Side-chain substitutions in a nanobody directed at RidA

A surface that mixes methionines, acidic side chains and exposed backbone asks a binder to cover nonpolar patches without burying polar groups unpaired. Such a site, formed by helices and adjoining loops, lies on the enamine deaminase RidA from Actinomycetes, targeted here with a 118-residue nanobody. All structures and binding effects are computed rather than measured.

Target sequence: MPVQYLSPNEMIPDVPYRHVAVGTGERLVFIAGQVAHMPDGSRIPEDLSGQVGQALRNVKRGLEAAGASFSDVVRLTVYVTDWQASKMEAFMEGVESVADEIGLQLPMPPASLIAVVQLFEPGVLVEIEATAVL

Starting nanobody: EVQLVESGGGLVQPGGSLTLSCAASGFSSYIWFMAWYRQAPGKKRELVAGITSGGGTEYMDSVKGRFTISRDNAKNSVYLQMNSLRAEDTAVYYCAAMSPSNGYKDYWGQGTLVTVSS

Numbering is sequential along each chain and follows no antibody scheme. Each candidate is made from and compared with the parent sequence, the best design so far.

The first candidate changes G to R at position 103 and Y to R at position 104, in CDR3, and is predicted to bind far more weakly. Binder Y104 rests on target P16, M88 and M92, while G103 grazes that last methionine. The variant has no reliable pose, so the cause is uncertain, though adjacent positive charges may suit this nonpolar patch poorly.

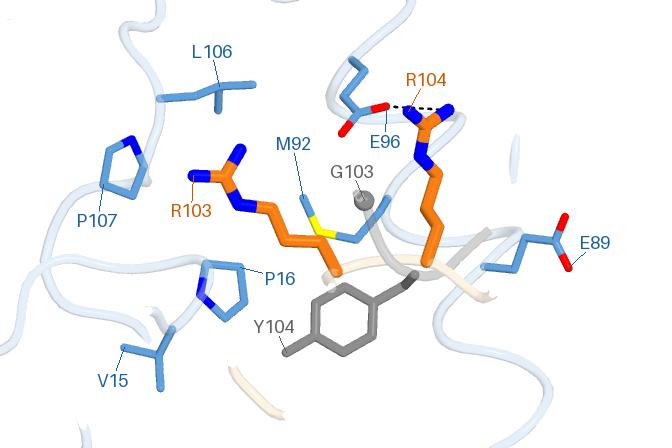
G to R at 103 and Y to R at 104, with old side chains gray, new ones orange, and target residues including P16, M92 and E96 blue. Throughout, dashed lines are the polar contacts of just the one model drawn; a bond that most other predictions lack is treated as absent in the text.

Substituting F to I at position 33, in CDR1, is expected to weaken the complex greatly. The original ring lies against target A85 and S86, and without it the binder cannot be confidently placed. A branched side chain may be a poor replacement for a flat face over these small residues.

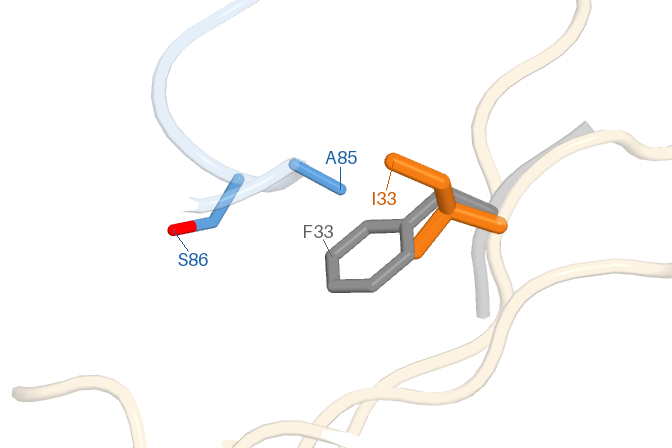
F to I at 33, with target A85 and S86.

For Y to K at position 104, the prediction is little change in affinity. Lysine trades the nonpolar packing for a salt bridge to target E96. Binder E58 gains a hydrogen bond to target S86, while binder D106 loses its backbone bond to target E89. These effects may balance, and the parent sequence stays.

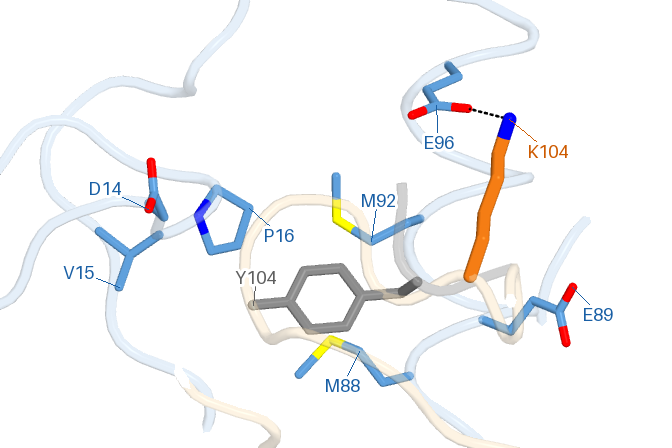
Y to K at 104, with target P16, M88, M92 and E96.

According to the prediction, D to Y at position 106, in CDR3, makes the binder better at holding the target. Aspartate places a negative charge beside target E89. Tyrosine keeps the backbone hydrogen bond to that glutamate, packs against it and bonds to the backbone of target S86, while binder E58 and M98 also gain contacts. Relieved repulsion and added packing probably both contribute, and this becomes the parent sequence.

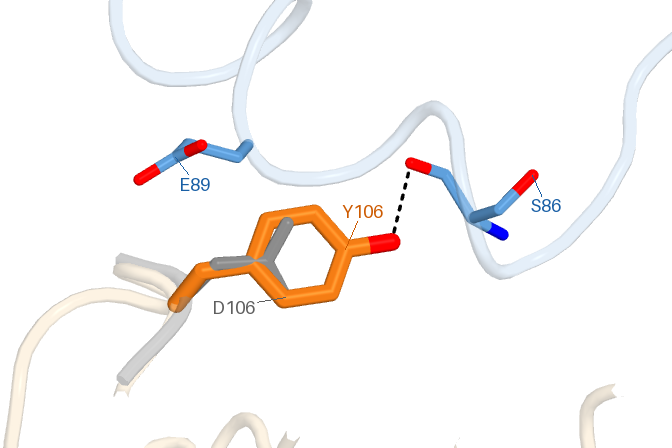
D to Y at 106, with target S86 and E89.

Together, G to S at position 56, in CDR2, and P to I at position 100, in CDR3, appear detrimental to modelled binding. Position 56 makes no lasting contact in either form. Proline packs against target D14, whereas isoleucine only skims that loop, and binder M98 loses contact with target E89. This suggests, without isolating it, a cost at position 100.

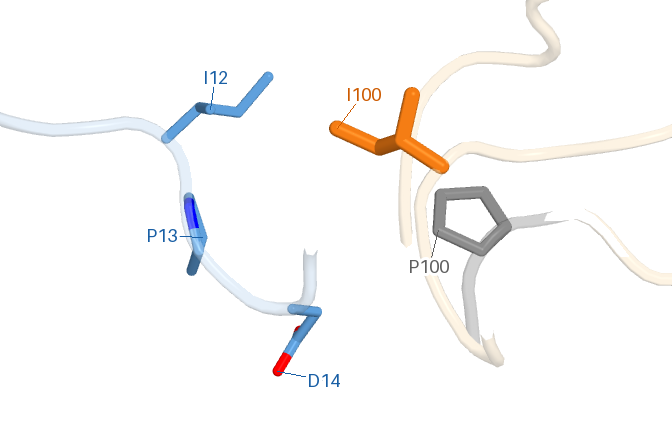
P to I at 100, with target I12, P13 and D14.

After M to Q at position 98 and P to I at position 100, both in CDR3, the computed interface is far less stable. Binder M98 had packed against target S86, M88 and E89, and no dependable pose remains. The loss exceeds that of the previous candidate, which shares the isoleucine, hinting that a polar amide is unwelcome at 98.

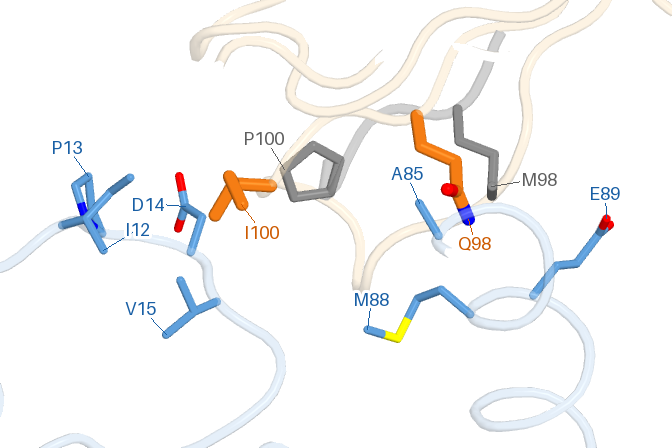
M to Q at 98 and P to I at 100, with target D14, M88 and E89.

Judged against the parent sequence, F to Y at position 33 with Y to T at position 106 confers little change in predicted binding. The new ring still covers target A85 and S86, and threonine hydrogen-bonds to target E89, although binder E58 and M98 lose their recently gained contacts. Both substitutions may be tolerated, or they may offset each other. Neither is kept.

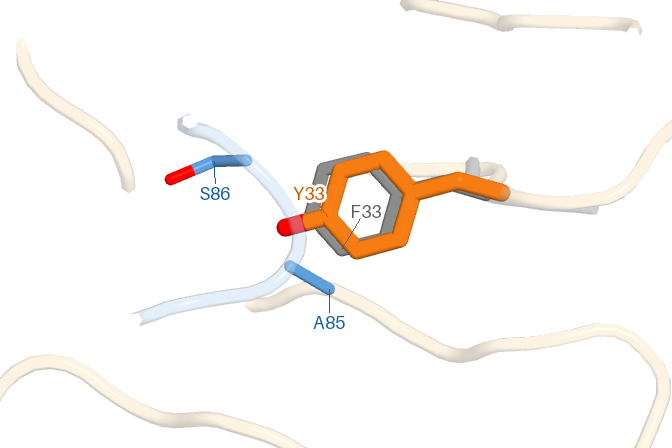
F to Y at 33, with target A85 and S86.

Changing F to P at position 33 is expected to weaken the complex severely. No trustworthy pose emerges. Proline removes the aromatic face from target A85 and S86, and its constrained backbone could also distort CDR1.

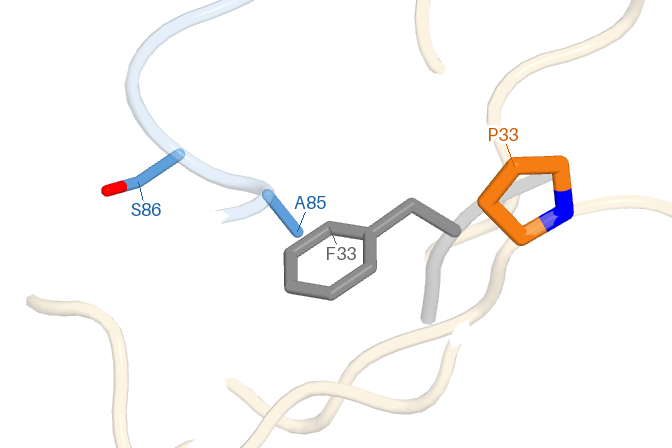
F to P at 33, with target A85 and S86.

The CDR1 pair S to L at position 29 and F to L at position 33 carries a predicted affinity loss. Binder L29 reaches target P13, and binder L33 still covers target A85 and S86. However, binder P100 shifts from target D14 to I12, binder Y104 leaves target M92, and binder Y106 loses its bond to target S86. The cost may lie in this disturbance of CDR3.

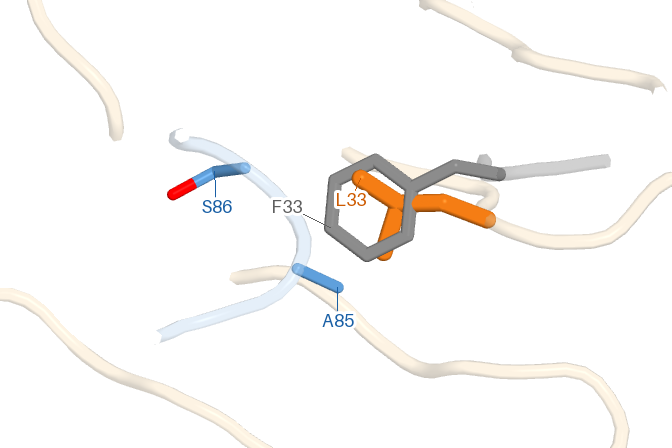
F to L at 33, with target A85 and S86.

By the prediction, T to S at position 52, in CDR2, with P to Y at position 100 makes the binder much worse at holding the target. The threonine only brushes target A85, while the proline sits against target D14. A bulky ring might crowd that loop, but no reliable pose is available to show it.

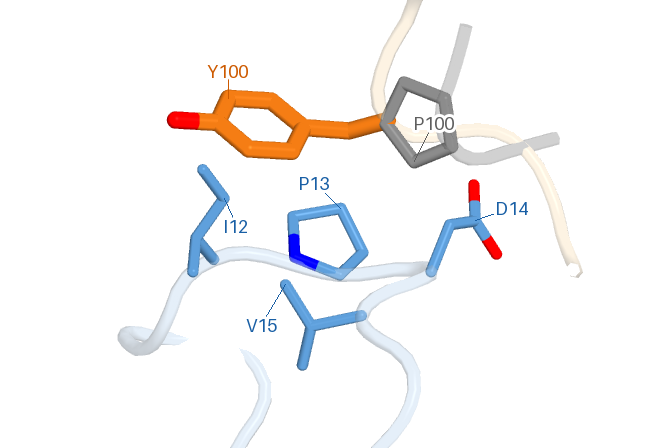
P to Y at 100, with target I12 through V15.

Combining Y to L at position 30, in CDR1, with T to I at position 52 appears harmful to computed binding. Leucine gives up the tyrosine's light touch on target I12 and P13, and position 52 remains marginal to target A85. Such small contact changes do not clearly explain the loss.

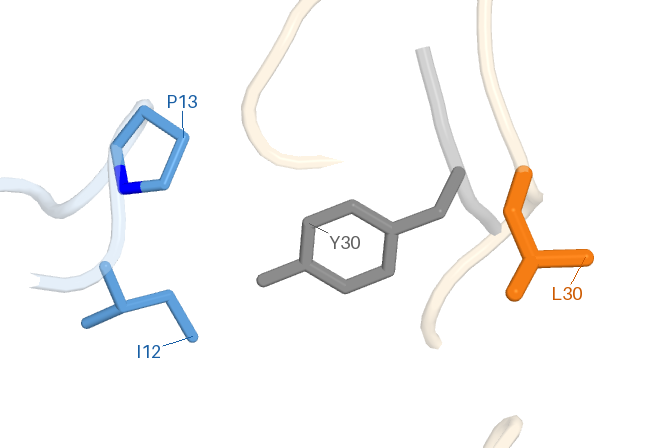
Y to L at 30, with target I12 and P13.

With F to R at position 33 and Y to F at position 104, the modelled interface is much less stable. The binder's placement becomes uncertain. Phenylalanine retains a ring for the target's methionine patch, whereas arginine brings charge to the position facing target A85 and S86. Earlier losses at 33 make arginine the likelier cause.

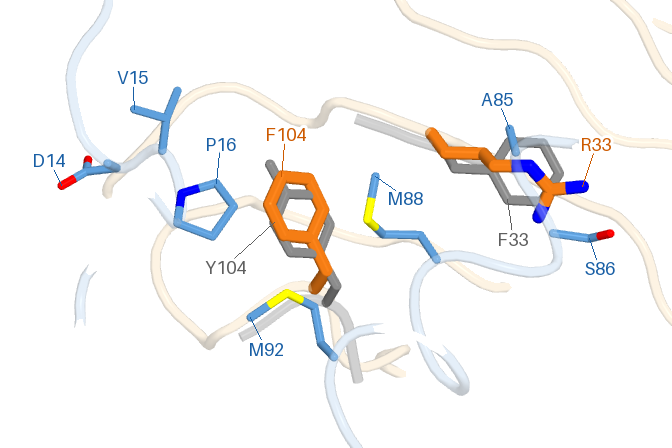
F to R at 33 and Y to F at 104, with target P16, A85, S86, M88 and M92.

Relative to the parent sequence, W to Y at position 32, in CDR1, with M to L at position 98 confers improved predicted binding. Tyrosine keeps the tryptophan's packing against target A85 and M88, while leucine touches the helix more lightly than methionine did. Binder S29 now packs against and hydrogen-bonds to target D14, so the smaller side chains may let CDR1 settle closer. Both substitutions are carried forward, with their separate effects unresolved.

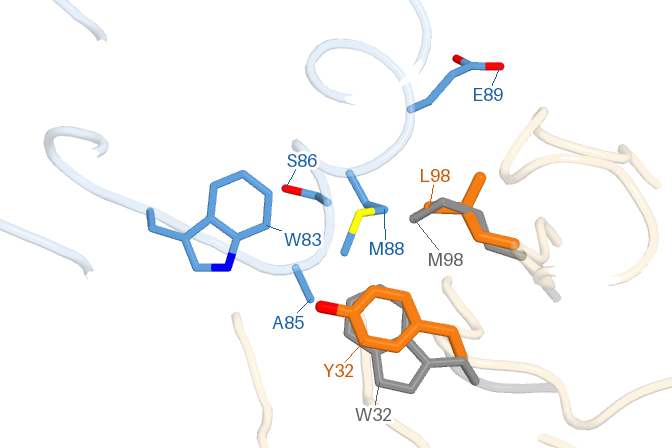
W to Y at 32 and M to L at 98, with target A85, M88 and E89.

Substituting Y to W at position 32 and L to Q at position 98 is expected to weaken the complex sharply. Tryptophan covers the same target residues as tyrosine, and glutamine loses the leucine's faint contact with target M88. Since earlier parent sequences accommodate tryptophan, suspicion again falls on glutamine, which may shed water without finding a hydrogen-bond partner.

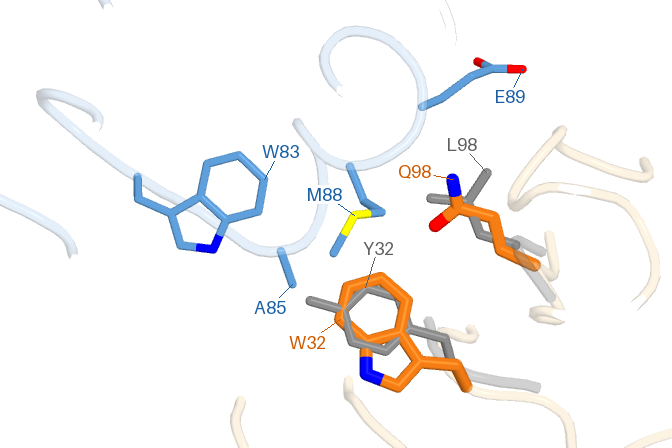
Y to W at 32 and L to Q at 98, with target W83, A85, M88 and E89.

For G to Y at position 54, in CDR2, with Y to F at position 104, the prediction is an affinity gain. The new tyrosine just reaches target I12, where glycine had no steady contact, and phenylalanine preserves the packing against target P16, M88 and M92. Either the added reach or the removal of a hydroxyl near a nonpolar patch could help. This candidate becomes the parent sequence.

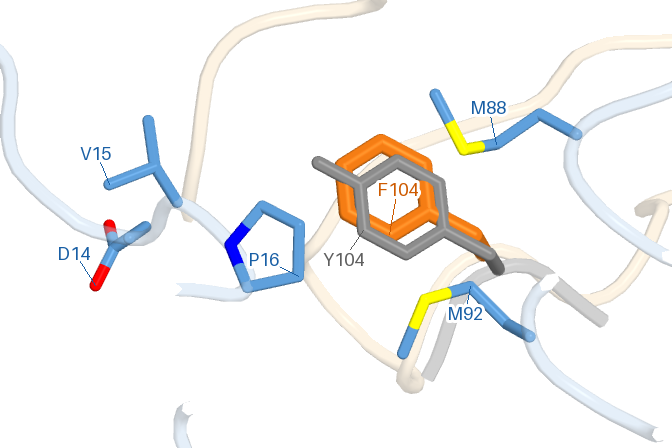
Y to F at 104, with target P16, M88 and M92.

According to the prediction, E to V at position 58, in CDR2, loosens the binder's hold. Glutamate lies against target Q84 and hydrogen-bonds to the backbone of target A85 and S86 and to that serine's side chain. A carboxylate suits the free amides at the start of a helix. Valine cannot make these bonds and merely grazes target Q84.

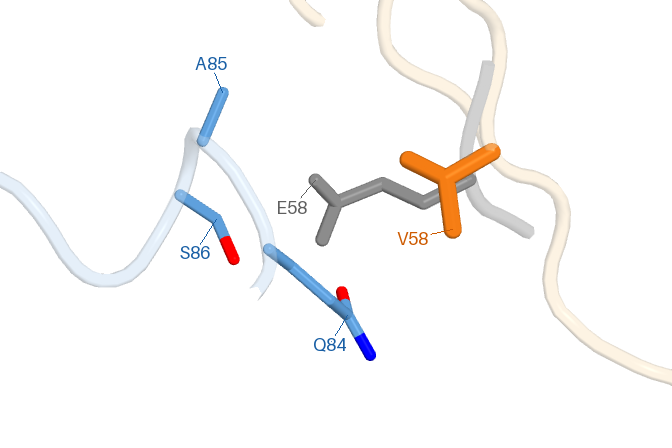
E to V at 58, with target Q84, A85 and S86.

Pairing Y to V at position 30 with K to N at position 105, in CDR3, appears strongly detrimental to modelled binding. Valine loses the tyrosine's packing against target I12, asparagine loses the lysine's salt bridge to target E96, and binder S29 no longer bonds to target D14. Both loop and helix contacts suffer, so the blame may be shared.

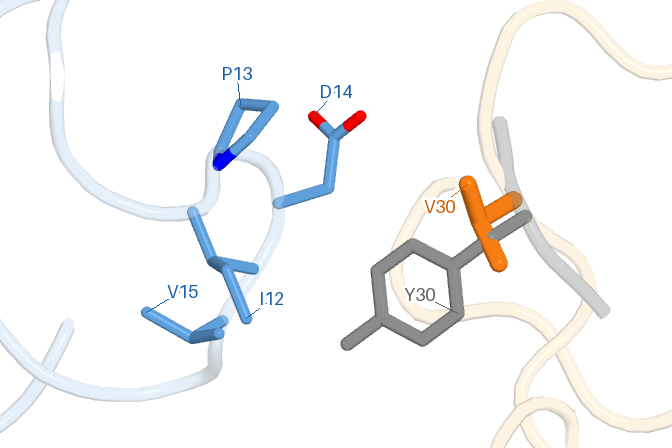
Y to V at 30, with target I12 through V15.

After Y to F at position 30 and E to K at position 58, the predicted interface is far less stable. The binder adopts a different pose, with its F30 against target M88 and E89 and its K58 paired with target D14. Charge reversal plausibly removes the anchor at the start of the helix, although the substitutions are not tested separately.

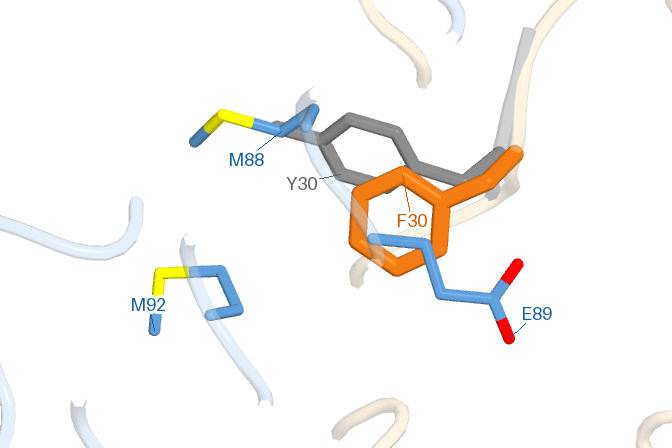
Y to F at 30, with the old binder laid onto the new pose beside target M88, E89 and M92.

The best design overall carries W to Y at position 32, G to Y at 54, M to L at 98, Y to F at 104 and D to Y at 106. It is predicted to bind far better than the starting nanobody, with a confidently modelled interface.

Final sequence: EVQLVESGGGLVQPGGSLTLSCAASGFSSYIYFMAWYRQAPGKKRELVAGITSYGGTEYMDSVKGRFTISRDNAKNSVYLQMNSLRAEDTAVYYCAALSPSNGFKYYWGQGTLVTVSS

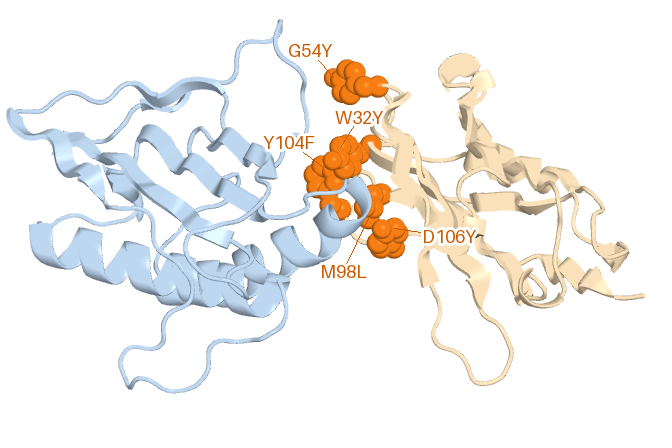
The final complex, with the target pale blue, the binder pale orange and side chains that differ from the start as orange spheres.

The predictions favor a binder that covers the target's helical surface with rings and pairs its polar groups. Binder F33 lies over target A85 and S86, binder Y32 over target A85 and M88, and binder F104 over target P16, M88 and M92, although lysine at 104 does about as well as tyrosine. The polar anchors are binder E58 at the start of the helix, binder K105 opposite target E96, and an uncharged hydrogen-bonding residue at 106, such as tyrosine, beside target E89. Binder S29, Y30 and P100 hold the target loop from I12 to D14, and position 98 is best kept nonpolar.

The predictions disfavor an acid at binder position 106, a nonaromatic residue at 33 and loss of the carboxylate at 58. On the weaker evidence of paired substitutions, they also disfavor glutamine at 98, bulky replacements for proline at 100, aliphatic residues at 30 and adjacent arginines at 103 and 104.